Side-chain swaps in a nanobody against a bacterial PqqD family protein

The target, a bacterial PqqD family protein: MKPVIDLNAVCEKSPDVIAREIEDEILIVPLVAGIGDADDELYTLNETGQAIWQALDGRRTLNEVAALLAEEFDAPLDEVNTDVLGFTVELTGRGILVAKS

The starting nanobody: EVQLLESGGGEVQPGGSLRLSCAASGFTFSRSDMSWYRQAPGKQREWVSTISKFGYTKYAESVKGRFTISRDNAKNTLYLQMSSLRAEDTAVYYCARSINFVAPVADDDDNFVWGQGTLVTVKP

This is the structural model for those sequences.
């Protein structure tokens, strides 16, 4: 059973990946085995994922990240909360994000 | 089932305009990132434009200033307004829905649901 991540969590980018921005795309490069679904794979994020990734700073709670994005994009907060949670759960499950608290 | 149905293609003179539509069903359209791709005969499919669920838009350099992507979430419809069309814009245009927040680069095409395409022909 995976840990429950909620909007009060603080998540940060794993120290075992590097992210490079190339031509409006973010590439995620795992530095160690066991991150992601398969060894030696590079990963990319869709447009929503890129926006969330860039707002994660390891200091804001997920609720605070969602509020920032909702205001920036004039989007409904409850929808952005759902997206931030889904993104975080997916990337934490792959070891690309890690929970601090 | 997820379905994407493009329309609005046709023949047009250089400098002309067309508006493409993509009717979406079988998923929550308003919560999806949507894109247009195109494939000219004998070439690889290339990205044209993306609109995120938040409304943020991006364009390929070759179409900036000429094409405008938009969405109408109430109608579950994605649009591409094309203007100042050129012969090199001739292609089949595909509507695409992003499936996941993250995907391996090698499987990027598999991270989309694709429509059947609509043909745009810009006469020489």

The site combines a strand of the target, around Y43 to L45, with helices carrying E47, T48, F73, D83, F87 and E90. The binder's CDR3 runs along the strand, making backbone hydrogen bonds to target L42, T44 and N46, while CDR1 and CDR2 face the helices. Residues are numbered sequentially along each chain, without an antibody scheme. All structures and outcomes here are computed, and none has been checked by experiment. Each trial alters the working design, the best variant up to that point.

What happens with F54→N in CDR2 and S98→G in CDR3? The pair is expected to hurt badly and is dropped. Binder F54 rests against target T48, F73 and V80, and binder S98 hydrogen-bonds to target N46. The variant cannot be placed reliably on the target, and the loss of the ring, the hydroxyl or both could be responsible.

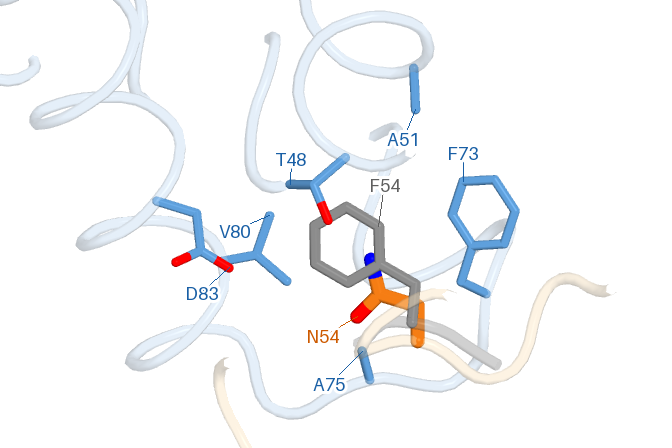
F54→N laid onto the earlier design's pose near target T48, F73 and V80, with the old side chain gray, the new one orange and target residues blue. Here and below, any dashes link polar atoms that lie close in one sampled model; the text follows the consensus of the predictions, so the two can differ.

How does Y56→S in CDR2 fare? It is computed to be favorable and enters the working design. The tyrosine touches target F73, whereas serine makes no lasting contact. A lost contact does not explain a gain, though the large ring may fit awkwardly here.

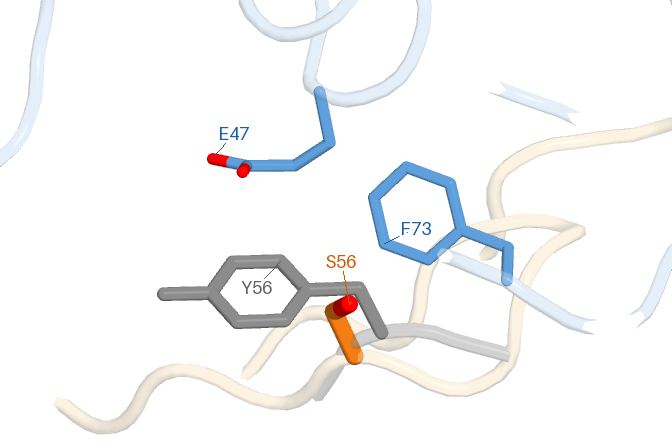
Y56→S beside target E47 and F73.

What about S56→T at the same position? This is predicted to boost binding, so threonine is carried forward. With its extra methyl group it reaches target F73, and the backbones of binder F101 and V102 gain hydrogen bonds to target E90. Since tyrosine also touches F73, the advantage may lie in doing so with a compact side chain.

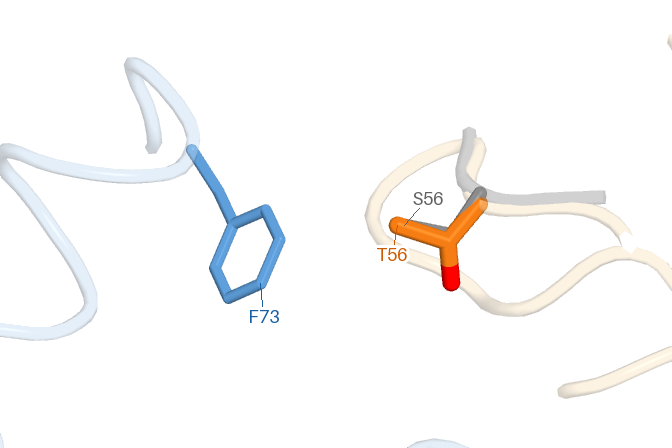
S56→T beside target F73.

What does V105→P do in CDR3? It is predicted to diminish binding sharply, and valine stays. Binder V105 lies against target L42 and Y43 and shares a backbone hydrogen bond with L42. With proline, no dependable binding arrangement emerges, plausibly because its ring removes the backbone NH and restricts the shape needed for strand pairing.

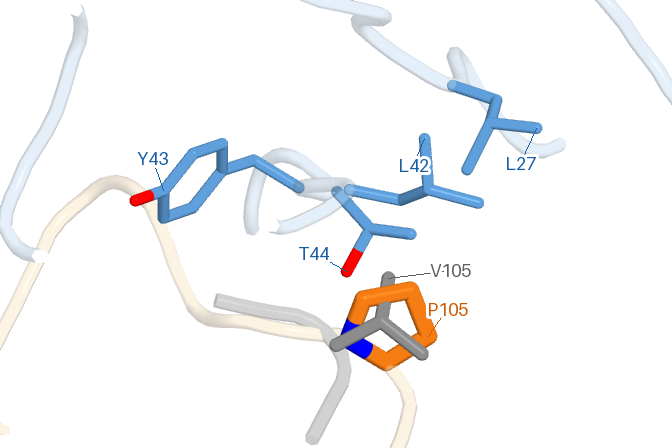
V105→P with target L27, L42, Y43 and T44.

Does T50→L in CDR2 make a difference? The prediction is essentially unchanged, and the working design keeps threonine. Both side chains lean on target E47. Binder S52 gains contact with that glutamate while binder T56 loses target F73, which may amount to an even trade.

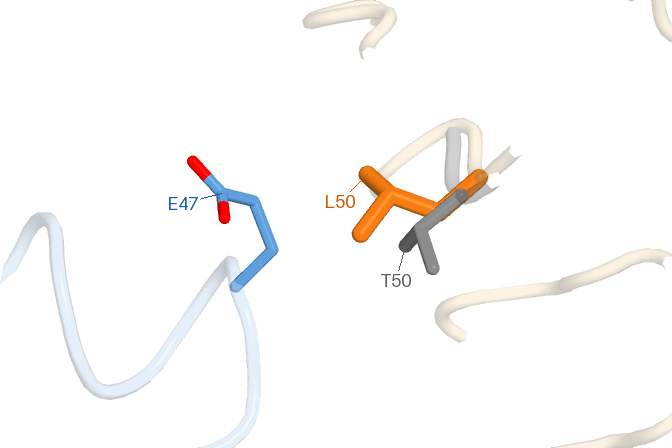
T50→L beside target E47.

How do F54→Y in CDR2 and F101→P in CDR3 work together? They are computed to be unfavorable, and neither is kept. Tyrosine still meets target T48 and F73 and adds a hydrogen bond to D83. Proline retains the backbone bond to target N46 but gives up the phenylalanine's contacts with T48, D83, G86, F87 and E90. That vacated surface is a likely cause, although contacts shift elsewhere too and neither swap is tested alone.

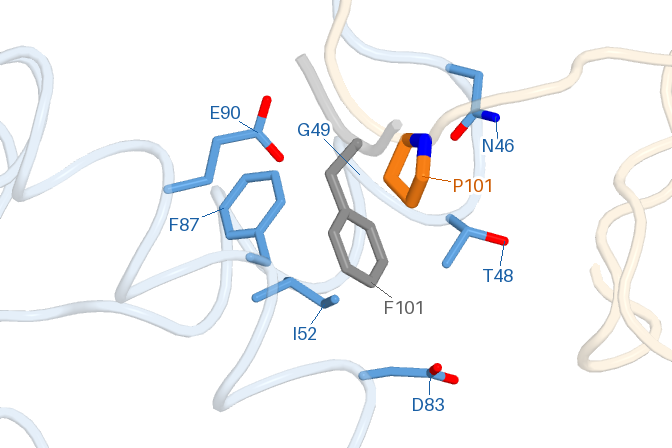
F101→P among target N46, T48, D83, F87 and E90.

What follows from F101→K by itself? It is expected to hurt greatly, so phenylalanine remains. Lysine reaches target T48, I52 and F87 and even forms a salt bridge with D83, but it loses G86 and E90. Neighboring binder V102 also loses its bond to target E90 and its contact with R94. A flexible, charged chain seems a poor substitute for a broad ring.

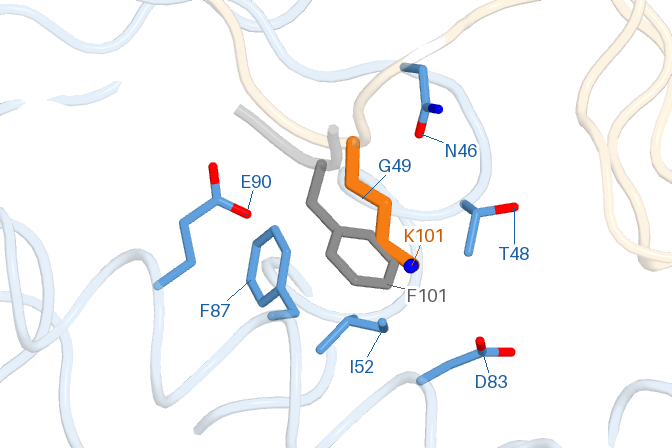
F101→K among target T48, I52, D83, F87 and E90.

Where does R31→T in CDR1 lead? The swap is predicted to diminish binding and is set aside. In the working design, binder R31 lies along target E79 and forms a salt bridge with D83. Threonine only grazes D83, which suggests that this acidic patch rewards length and positive charge.

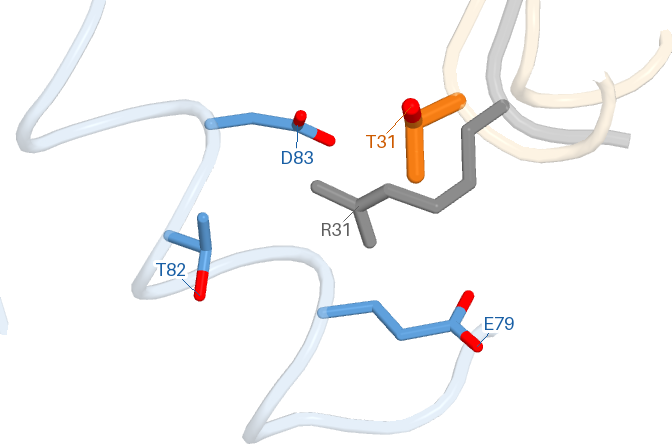
R31→T near target E79, T82 and D83.

What is the effect of A103→I in CDR3? It is computed to be highly unfavorable, and alanine is retained. Isoleucine keeps the backbone bond to target T44 and adds packing against T44 and N46, but binder V102 loses touch with target L45. Branching so close to the backbone may push the neighboring valine out of place.

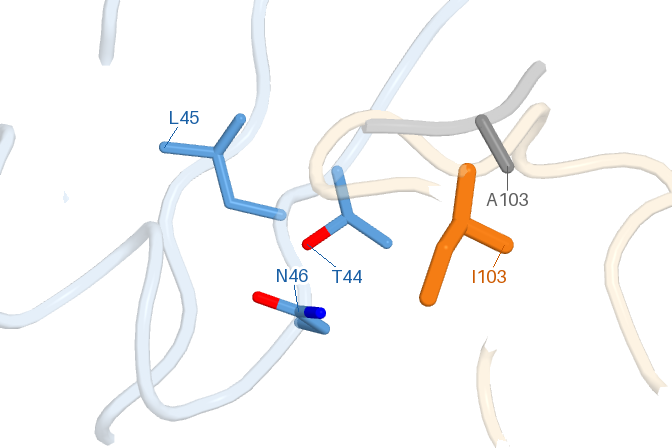
A103→I alongside target T44, L45 and N46.

What if K58→N in CDR2 accompanies P104→V in CDR3? Predicted binding diminishes steeply, leaving the working design as it is. Binder K58 forms a salt bridge with target E47 and hydrogen bonds to Q50 and the D24 backbone. Asparagine offers only a hydrogen bond to E47 and contact with D24. Valine at binder position 104 touches target E41 and Y43 as proline does, so the lysine's loss is the likelier cause, though the pair cannot settle this.

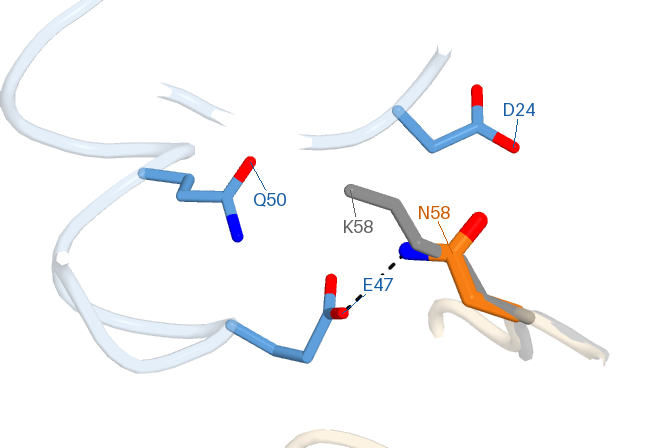
K58→N with target D24, E47 and Q50.

How does the interface respond to F54→E? This is expected to hurt severely and is not adopted. The binder's ring now sits among target T48, A51, F73 and A75, and the glutamate variant has no trustworthy placement. Burying a charge in this largely nonpolar pocket, close to target D83, is probably costly.

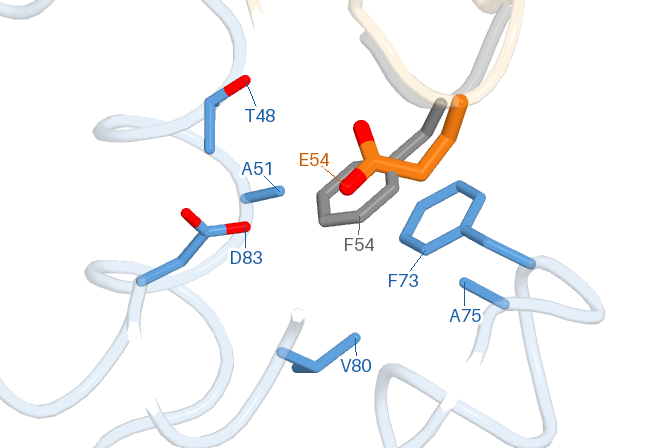
F54→E laid onto the earlier design's pose near target T48, A51, F73, A75 and D83.

What comes of combining K58→E with F101→W? The combination is computed to be very unfavorable, and both swaps are discarded. The modelled complex is too uncertain to read contacts from. Glutamate could repel target E47, the lysine's former partner, and tryptophan could crowd target G86 and F87, but their effects cannot be separated.

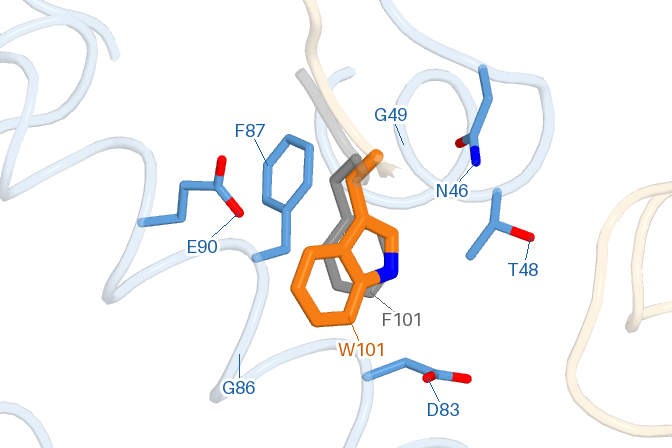
F101→W among target T48, D83, G86, F87 and E90.

And K58→L in CDR2 with V102→W in CDR3? These are expected to hurt a great deal, so the working design stands. Again the binder finds no convincing position. Leucine cannot make the lysine's polar bonds, and tryptophan may overfill the valine's niche among target Y43, L45, E90, L91 and R94. Either could account for the result.

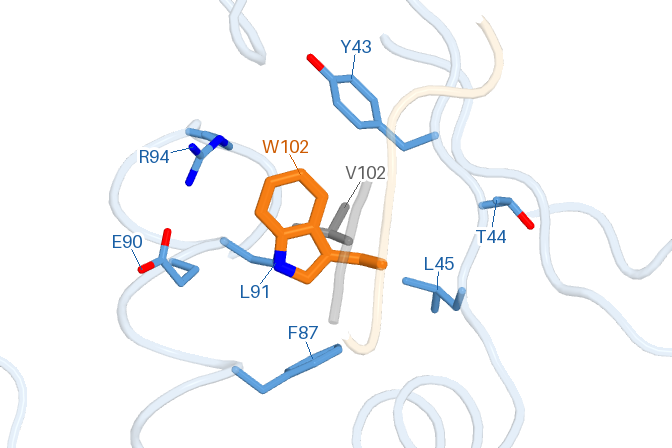
V102→W among target Y43, L45, E90, L91 and R94.

What do F54→W in CDR2 and D108→V in CDR3 bring? Together they are expected to help, and both join the working design. Tryptophan keeps the contacts with target T48, A51, F73 and A75, extends to I52, L69 and V80, and hydrogen-bonds to D83. Binder residue 108 only brushes target T44 before and after. Fuller occupation of the pocket is a plausible explanation, but a contribution from the valine cannot be excluded.

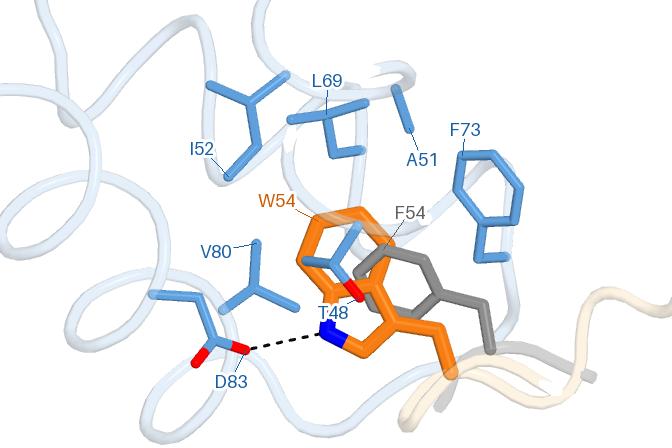
F54→W among target T48, A51, I52, L69, F73, V80 and D83.

How does F101→R compare with this working design? It is predicted to diminish binding greatly and is left out. Arginine touches target G86 and F87 and forms a salt bridge with E90, but lacks the ring's contacts with T48 and D83. Binder N100 and V102 also lose their backbone bonds to target N46 and E90, respectively. As with lysine, a new salt bridge apparently cannot repay the lost aromatic packing.

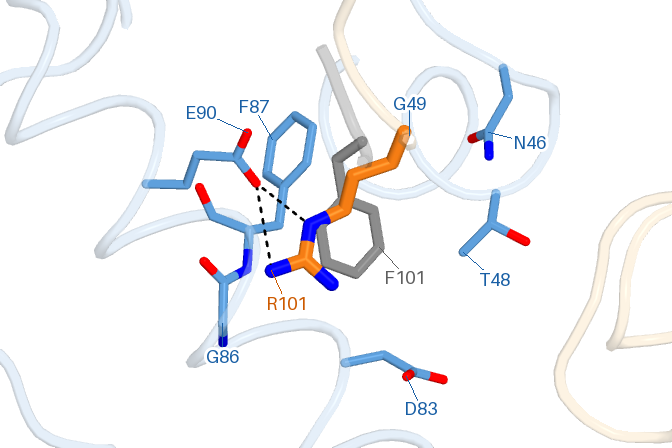
F101→R among target N46, T48, G86, F87 and E90.

What does A103→Y change in CDR3? It is computed to be roughly neutral, so alanine stays. Tyrosine preserves the backbone bond to target T44 and adds contacts with T44, L45 and N46, to no evident benefit. Size alone therefore seems not to explain the isoleucine result, and branching next to the backbone remains a reasonable suspect.

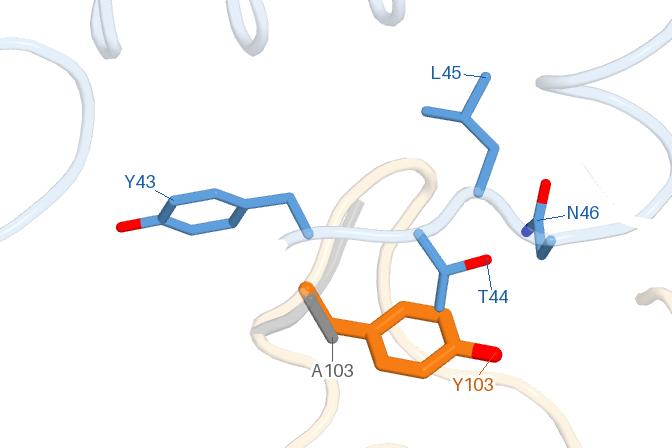
A103→Y alongside target Y43, T44, L45 and N46.

The best design overall carries F54→W, Y56→T and D108→V, which together are predicted to boost binding greatly over the start.

Its sequence: EVQLLESGGGEVQPGGSLRLSCAASGFTFSRSDMSWYRQAPGKQREWVSTISKWGTTKYAESVKGRFTISRDNAKNTLYLQMSSLRAEDTAVYYCARSINFVAPVADVDDNFVWGQGTLVTVKP

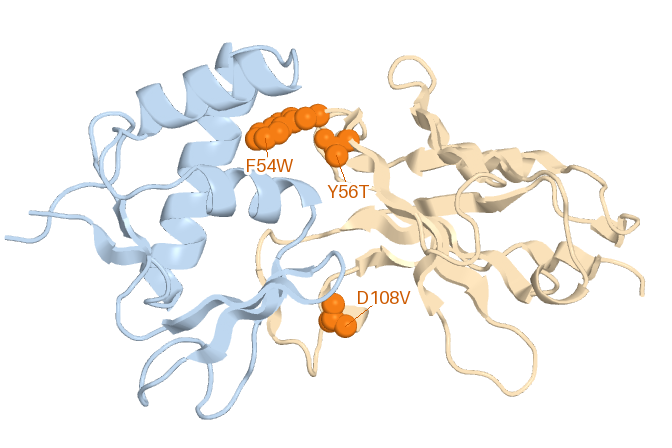
The whole final complex, with the target pale blue, the binder pale orange and the side chains that differ from the start as orange spheres.

Against this target, the predictions favor a CDR3 whose backbone pairs with target L42, T44 and N46. Along that loop they prefer phenylalanine at binder position 101, against target G86 and F87, and retain compact nonpolar valines at 102 and 105. Position 103 accepts alanine or tyrosine. In CDR2 they favor a large aromatic at 54, tryptophan in the best design, for the pocket around target F73, and a small threonine at 56. Long, positive side chains at binder 31 and probably 58 suit target E79, D83 and E47.

The predictions argue against a charge in place of the ring at binder 54 or 101, isoleucine at 103 and proline at 105. On the weaker evidence of paired swaps, they also discourage proline or tryptophan at 101, tryptophan at 102 and removal of the lysine at 58.